# Shaping a minibinder interface, side chain by side chain

The target is a bacterial protein annotated as RNA signal recognition particle.

Target sequence: MSYVNGFVAAVPSANREKFKEHADIAAAIFKENGALSVVECWGNDVPDGKVTSFPMAVKLKADETVVLGWLIWPDKATSDAAMEKMMADPRMQPDVNPMPFDGQRMIFGGFDIIVKA

Starting minibinder: SKVEEAFETMNMATQMSYFSGFQYIYYLFVEYSKEVKAGTIKSAYDNLKELKALAKSFVEDVKPYPAAKVFGEVLDEQLDEYAKLIKKYAALN

Predicted complex (target, then binder):
Amino acid sequence: MSYVNGFVAAVPSANREKFKEHADIAAAIFKENGALSVVECWGNDVPDGKVTSFPMAVKLKADETVVLGWLIWPDKATSDAAMEKMMADPRMQPDVNPMPFDGQRMIFGGFDIIVKA
Amino acid sequence: SKVEEAFETMNMATQMSYFSGFQYIYYLFVEYSKEVKAGTIKSAYDNLKELKALAKSFVEDVKPYPAAKVFGEVLDEQLDEYAKLIKKYAALN
């Protein structure tokens, strides 16, 4: 059935528009390569937590905002192929598409949908 | 089996995660190099210290994955180039 990639990033709050510009290019490449949906969300009401939290997961700094995003695919194979294409795409080179956030702190994974309402 | 599970955990999503970290450090190297060439030397050594720390952290994260070693080697090479660039442009003053 459908397959999901999820990610969480720590983005300097001042870089919201630069992040959107970067993400729009990545989203276009994902859509061209079979993504059914691409969603990226700027943190609005994200608690600091005590045991764990979105901020803790990405080691969020005081001047940063949490971003939550996901990609929906028809299957894992389509996702895998698209990721390979994206990493090689000229539009994703650092000179062309600057990364306005710490990519080393981004968390990323693949998920099966087990509940859909 | 655990062997099969280990292969399954070395999927493209895992590679994408490490690629994101590499892309960020490489982007900073490019931007900091542009600053040095434009004559902004004052912060260059602090930036080198930052890049070294980021590269060290990345190399530790990817150490268990043989394919990821190439990223670490490229980062080491870029650090050497940046250090040489600082010395070159500092000497021109």
């Amino acid at each position: 059935m459908s397959y999901v990639n999820g990610f969480v990033a720590a983005v300097p709050s001042a870089n919201r528009e630069k992040f959107k510009e970067h993400a729009d290019i990545a989203a276009a490449i994902f859509k061209e390569n079979g993504a059914l949906s691409v969603v990226e969300c700027w943190g609005n009401d994200v608690p600091d937590g005590k045991v764990t939290s979105f901020p803790m997961a990405v080691k969020l700094k005081a001047d940063e905002t949490v971003v939550l995003g996901w990609l929906i695919w028809p299957d894992k194979a389509t996702s895998d192929a698209a990721m390979e294409k994206m990493m090689a795409d000229p539009r994703m080179q650092p000179d062309v598409n600057p990364m306005p956030f710490d990519g080393q702190r981004m968390i990323f994974g693949g998920f099966d949908i087990i509940v859909k309402a | 089996s655990k062997v099969e599970e280990a292969f399954e955990t070395m999927n493209m999503a895992t590679q994408m995660s490490y690629f994101s970290g590499f892309q960020y450090i490489y982007y900073l190297f490019v931007e900091y190099s542009k600053e040095v060439k434009a004559g902004t030397i004052k912060s260059a050594y602090d930036n080198l210290k930052e890049l070294k720390a980021l590269a060290k952290s990345f190399v530790e994260d990817v150490k268990p994955y043989p394919a990821a070693k190439v990223f670490g080697e490229v980062l080491d090479e870029q650090l050497d180039e940046y250090a040489k660039l600082i010395k070159k442009y500092a000497a021109l003053n």

All structures and changes in binding described here are computational predictions, not laboratory observations.

## Around the target's Asp80 to Ala88 stretch

The first design changes binder Met12 to Lys and Ala13 to Arg. Met12 rests against target Asp80, Met83, Glu84 and Met87, while Ala13 grazes target Phe108. The pair underperforms the start in silico and yields no reliable pose, so the start remains the incumbent. Long, charged side chains may suit this partly hydrophobic patch poorly.

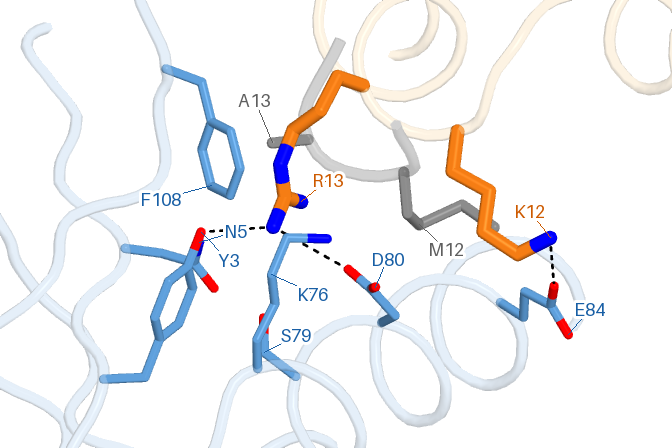
Met12 to Lys and Ala13 to Arg, with old side chains gray, new ones orange, and target residues including Asp80, Glu84 and Phe108 blue. Only one of the repeated predictions is pictured each time, with dashes for its possible hydrogen bonds; the text counts only contacts that most of the models share.

Next come Glu4 to Leu and Glu8 to Lys, in the binder's first helix, where neither glutamate holds a steady target contact. This is a better predicted binder and becomes the incumbent. Leu4 lies against target Met87 and Ala88, and Lys8 forms a salt bridge with target Glu84. Hydrophobic packing, charge pairing or both could be responsible.

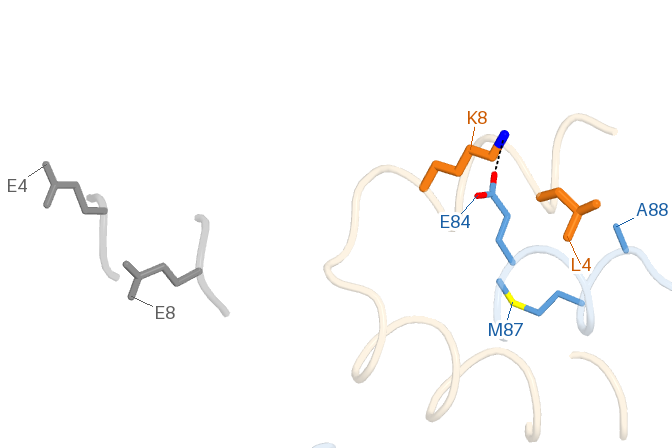
Glu4 to Leu and Glu8 to Lys beside target Glu84, Met87 and Ala88, with the old binder overlaid on the new pose.

Binder Met12, in the second helix and now touching target Asp80, Met83 and Glu84, changes to Tyr. The design underperforms the incumbent in silico. Tyr12 keeps only the Asp80 contact, suggesting that a rigid ring follows this surface less well than flexible methionine.

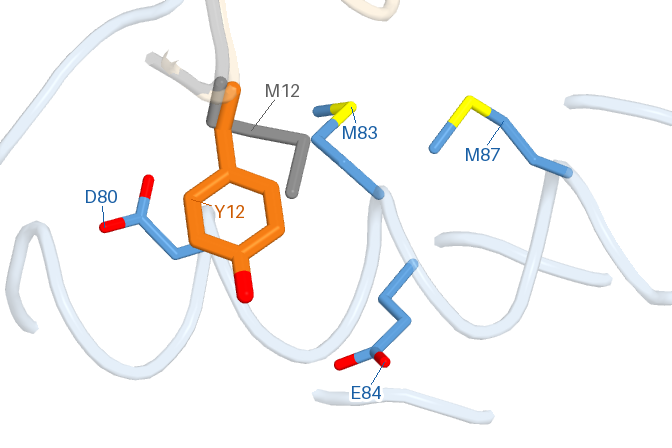
Met12 to Tyr near target Asp80, Met83, Glu84 and Met87.

## The second helix and the target's loop

Binder Tyr24, which lies against target Phe101, Asp102 and Gly103, becomes Ile. The result is a far poorer predicted binder that cannot be placed with confidence. A shorter, branched side chain probably cannot replace the ring's broad face.

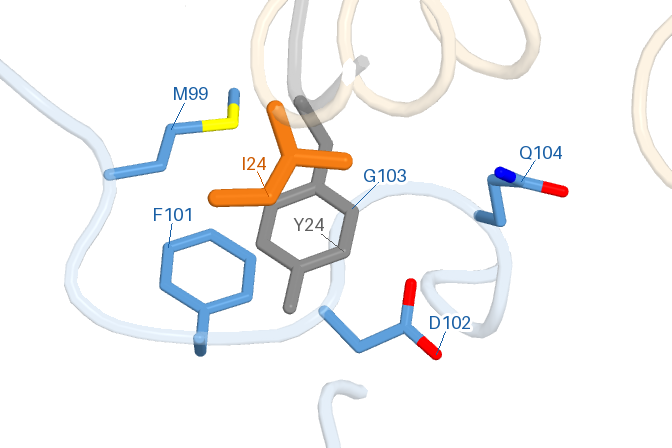
Tyr24 to Ile near target Phe101, Asp102 and Gly103.

Another design pairs binder Met12 to His with Gly21 to Leu. Met12 contacts target Asp80, Met83 and Glu84, and Gly21 shares a backbone hydrogen bond with target Gly103. In silico it underperforms by a wide margin, with no dependable pose. Leucine may obstruct the close approach of the backbones, or histidine may pack poorly; the effects cannot be separated.

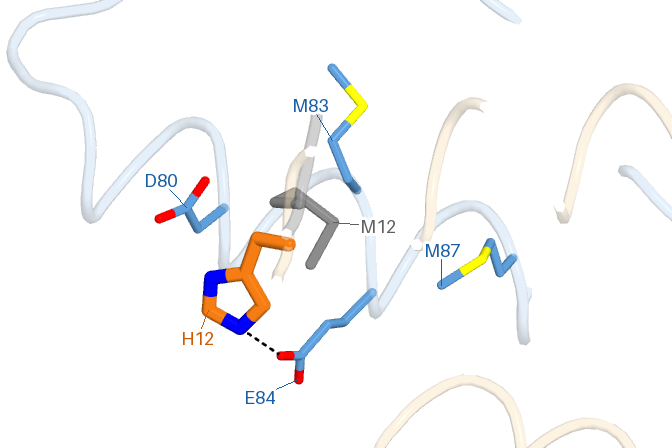
Met12 to His near target Asp80, Met83, Glu84 and Met87.

Tyr24 to Phe and Tyr27 to Ala alter binder rings that cover target Phe101 to Gly103 and target Pro94, Pro98 and Met99, respectively. Together they make a poorer predicted binder. Phe24 loses Gly103 and Ala27 reaches only Pro98, although binder Gln23 picks up Pro94. Reduced packing at either position could explain the decline.

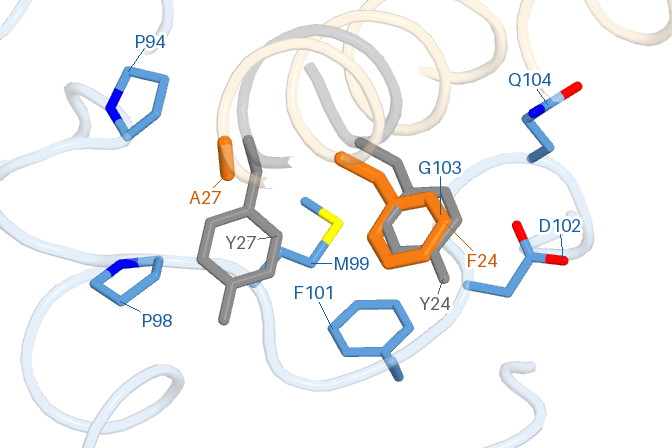
Tyr24 to Phe and Tyr27 to Ala near target Pro94, Pro98, Met99 and Phe101.

Binder Ile25 to Met comes with Tyr27 to His. Ile25 only brushes target Gln104, whereas Tyr27 rests on target Pro94, Pro98 and Met99. Predicted binding is about the same, and the incumbent stays. His27 keeps those partners and adds a hydrogen bond to the Met99 backbone, with no evident net benefit, while Met25 remains peripheral.

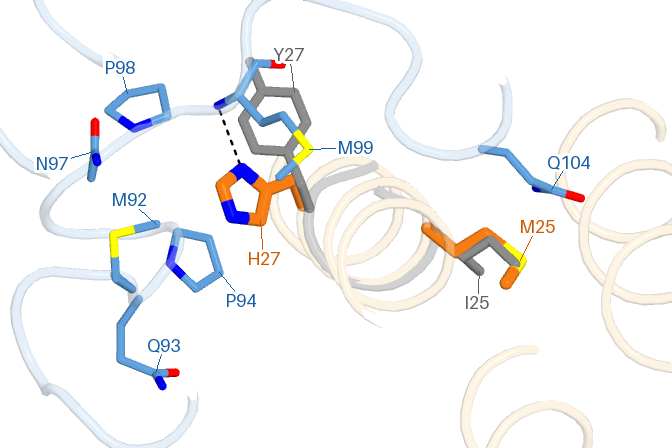
Ile25 to Met and Tyr27 to His near target Pro94, Pro98, Met99 and Gln104.

The next substitutions are binder Tyr24 to Ala and Ser57 to Gly. Tyr24 covers target Phe101 to Gly103, and Ser57, in the third helix, skims target Gln104. This design underperforms severely in silico, and its pose is uncertain. Losing the ring is a plausible cause, as with Ile24, though glycine may also loosen its helix.

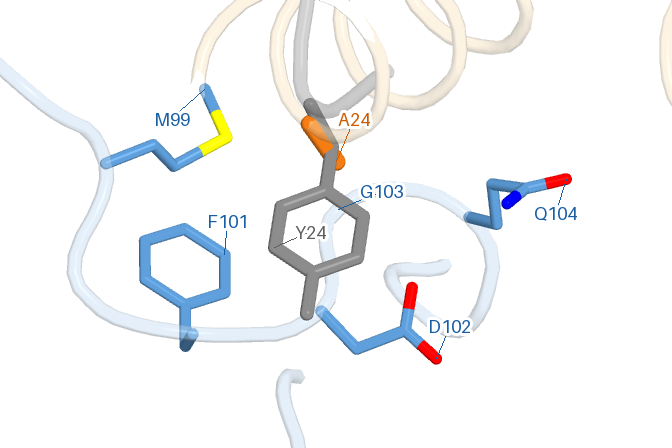
Tyr24 to Ala near target Phe101, Asp102 and Gly103.

Tyr27 to Thr, made alone, replaces the binder ring lying on target Pro94, Pro98 and Met99. It outperforms the incumbent in silico and is carried forward. Thr27 keeps Pro98 and Met99 and hydrogen-bonds to the Met99 backbone. Binder Val30 gains target Asp95, while binder Tyr24 loses target Gly103. Since His27 also bonds to that backbone, threonine's advantage may lie in doing so with less bulk.

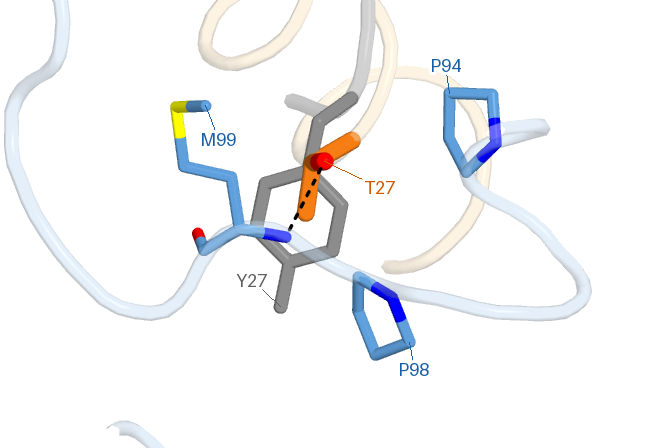
Tyr27 to Thr near target Pro94, Pro98 and Met99.

Binder Ser20, seated against target Gly103 and Met106, becomes Met. The design is roughly level with the incumbent in silico and is not adopted. Met20 also reaches target Met99, but binder Met16 loses target Met87, so gain and loss may cancel.

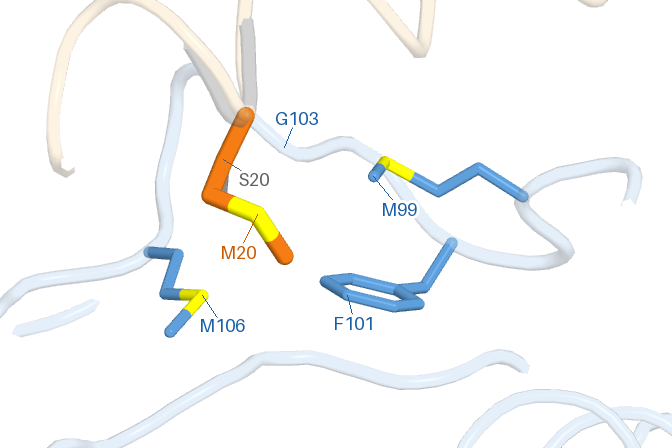
Ser20 to Met near target Met99, Phe101, Gly103 and Met106.

## Around target Met87, Pro94 and Gln104

Phe7 to Leu changes a residue of the binder's first helix that has no steady target contact. A better predicted binder results and becomes the incumbent. Leu7 just grazes target Met87, binder Phe58 gains target Gln104, and binder Ser20 loses target Met106. Leucine's own contact explains little; the helices may settle differently.

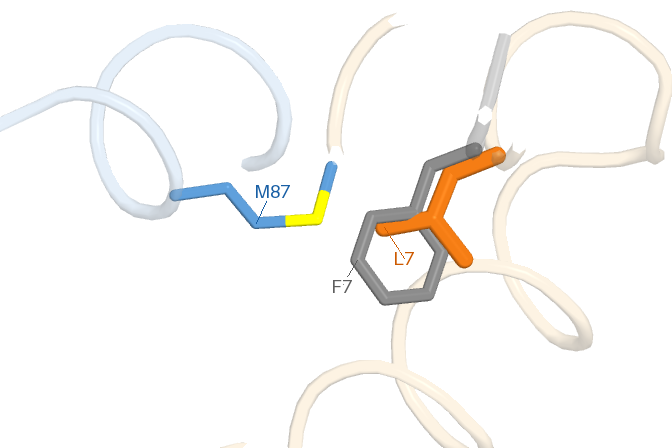
Phe7 to Leu near target Met87.

Binder Ser17 to Val is combined with Tyr26 to Gln. Ser17 lightly touches target Gly103 and Phe108, and Tyr26 leans on target Pro94. The design outperforms the incumbent in silico, so both substitutions are kept. Their own contacts are unchanged, suggesting an indirect effect. Binder Ser20 regains target Met106 and binder Ser57 hydrogen-bonds to target Gln104, while binder Gln23 leaves Pro94.

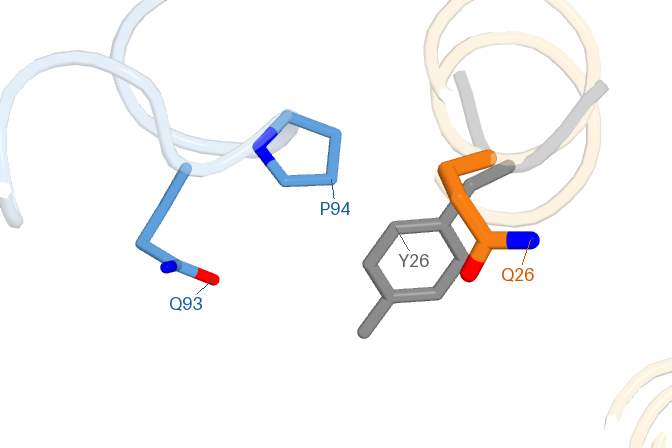
Tyr26 to Gln near target Gln93 and Pro94.

In the binder's third helix, Leu54, which scarcely reaches target Gln104, changes to Thr. Predicted binding hardly moves, and leucine stays. Thr54 makes the same glancing contact, so this position probably contributes little to the interface.

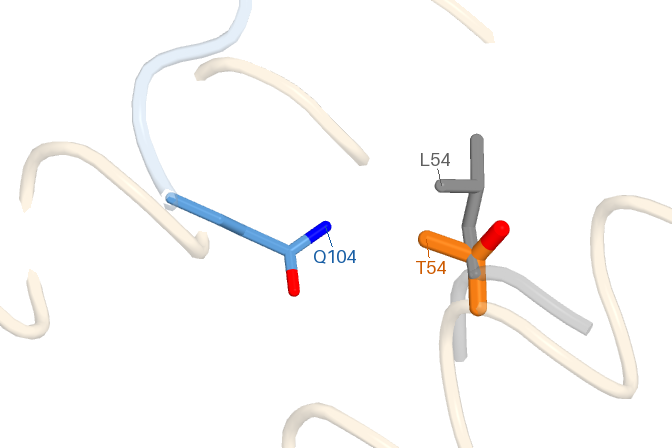
Leu54 to Thr near target Gln104.

Binder Leu4 to Phe accompanies Asp61 to Tyr. Leu4 sits on target Met87 and Ala88, and Asp61 brushes target Gln104. This is a poorer predicted binder than the incumbent. Phe4 trades leucine's partners for target Glu84, and Tyr61 has no lasting contact. Lost hydrophobic packing may be the cost, though neither substitution is tested alone.

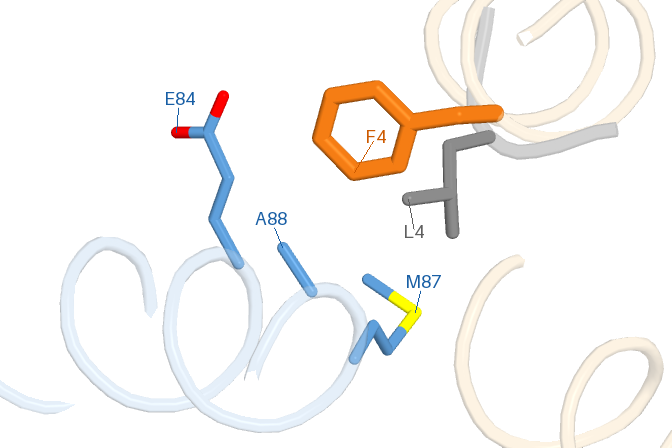
Leu4 to Phe near target Glu84, Met87 and Ala88.

Gln15 to Met and Asp61 to Ser change binder residues that rest on target Met87 and skim target Gln104, respectively. The combination underperforms in silico. Met15 still meets Met87, but Ser61 has no steady partner. Losses elsewhere may account for the outcome: binder Lys8's salt bridge to target Glu84, binder Ala13's packing against target Phe108, and binder Ser57's hydrogen bond to Gln104.

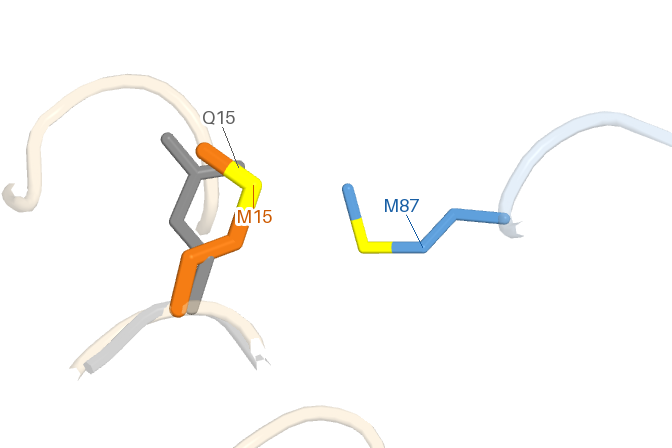
Gln15 to Met near target Met87.

Binder Ser20 to Thr is paired with Tyr24 to Trp. Ser20 touches target Gly103 and Met106, hydrogen-bonding to the Gly103 backbone, while Tyr24 covers target Phe101 and Asp102. The design roughly matches the incumbent in silico and does not replace it. Trp24 spreads onto target Met99, Gly103 and Gln104 and hydrogen-bonds to the Phe101 backbone. Thr20 adds Met99 but lacks serine's hydrogen bond, binder Gln23 loses Met99, and binder Ser57 loses its bond to Gln104. These changes plausibly offset each other.

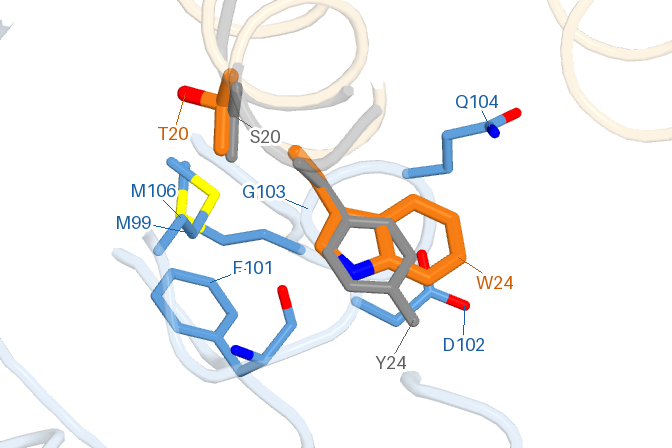
Ser20 to Thr and Tyr24 to Trp near target Met99, Phe101, Gly103 and Met106.

## The whole interface

The best design carries Glu4 to Leu, Phe7 to Leu, Glu8 to Lys, Ser17 to Val, Tyr26 to Gln and Tyr27 to Thr. It is a far better predicted binder than the start, with a confidently modelled interface.

Final sequence: SKVLEALKTMNMATQMVYFSGFQYIQTLFVEYSKEVKAGTIKSAYDNLKELKALAKSFVEDVKPYPAAKVFGEVLDEQLDEYAKLIKKYAALN

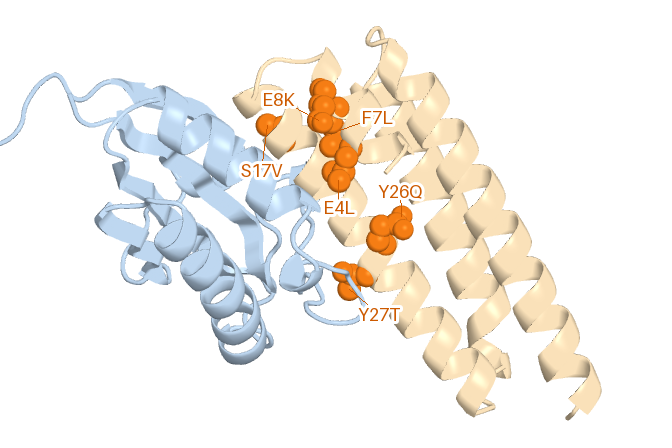
The final complex, with the target pale blue, the binder pale orange and side chains that differ from the start as orange spheres.

Against the target's Met83, Met86 and Met87 patch, the predictions favor hydrophobic binder residues: Leu4, Met12, and the unvaried Met16 and Phe19. Alongside them, positively charged Lys8 pairs with target Glu84.

From target Met92 to Gln104, they favor an aromatic ring at binder position 24, flanked by polar side chains that hydrogen-bond to the target's backbone: Ser20, Gln23 and compact Thr27. Binder Leu7 and the Val17 and Gln26 pair appear to help indirectly.

The predictions argue against Ile at binder position 24 and Tyr at 12. Less certainly, because they come in pairs, they disfavor Ala at 24 or 27, positive charges at 12 and 13, Leu at 21 and Phe at 4. Extra contacts alone do not ensure a better predicted binder, especially when existing ones are lost in exchange.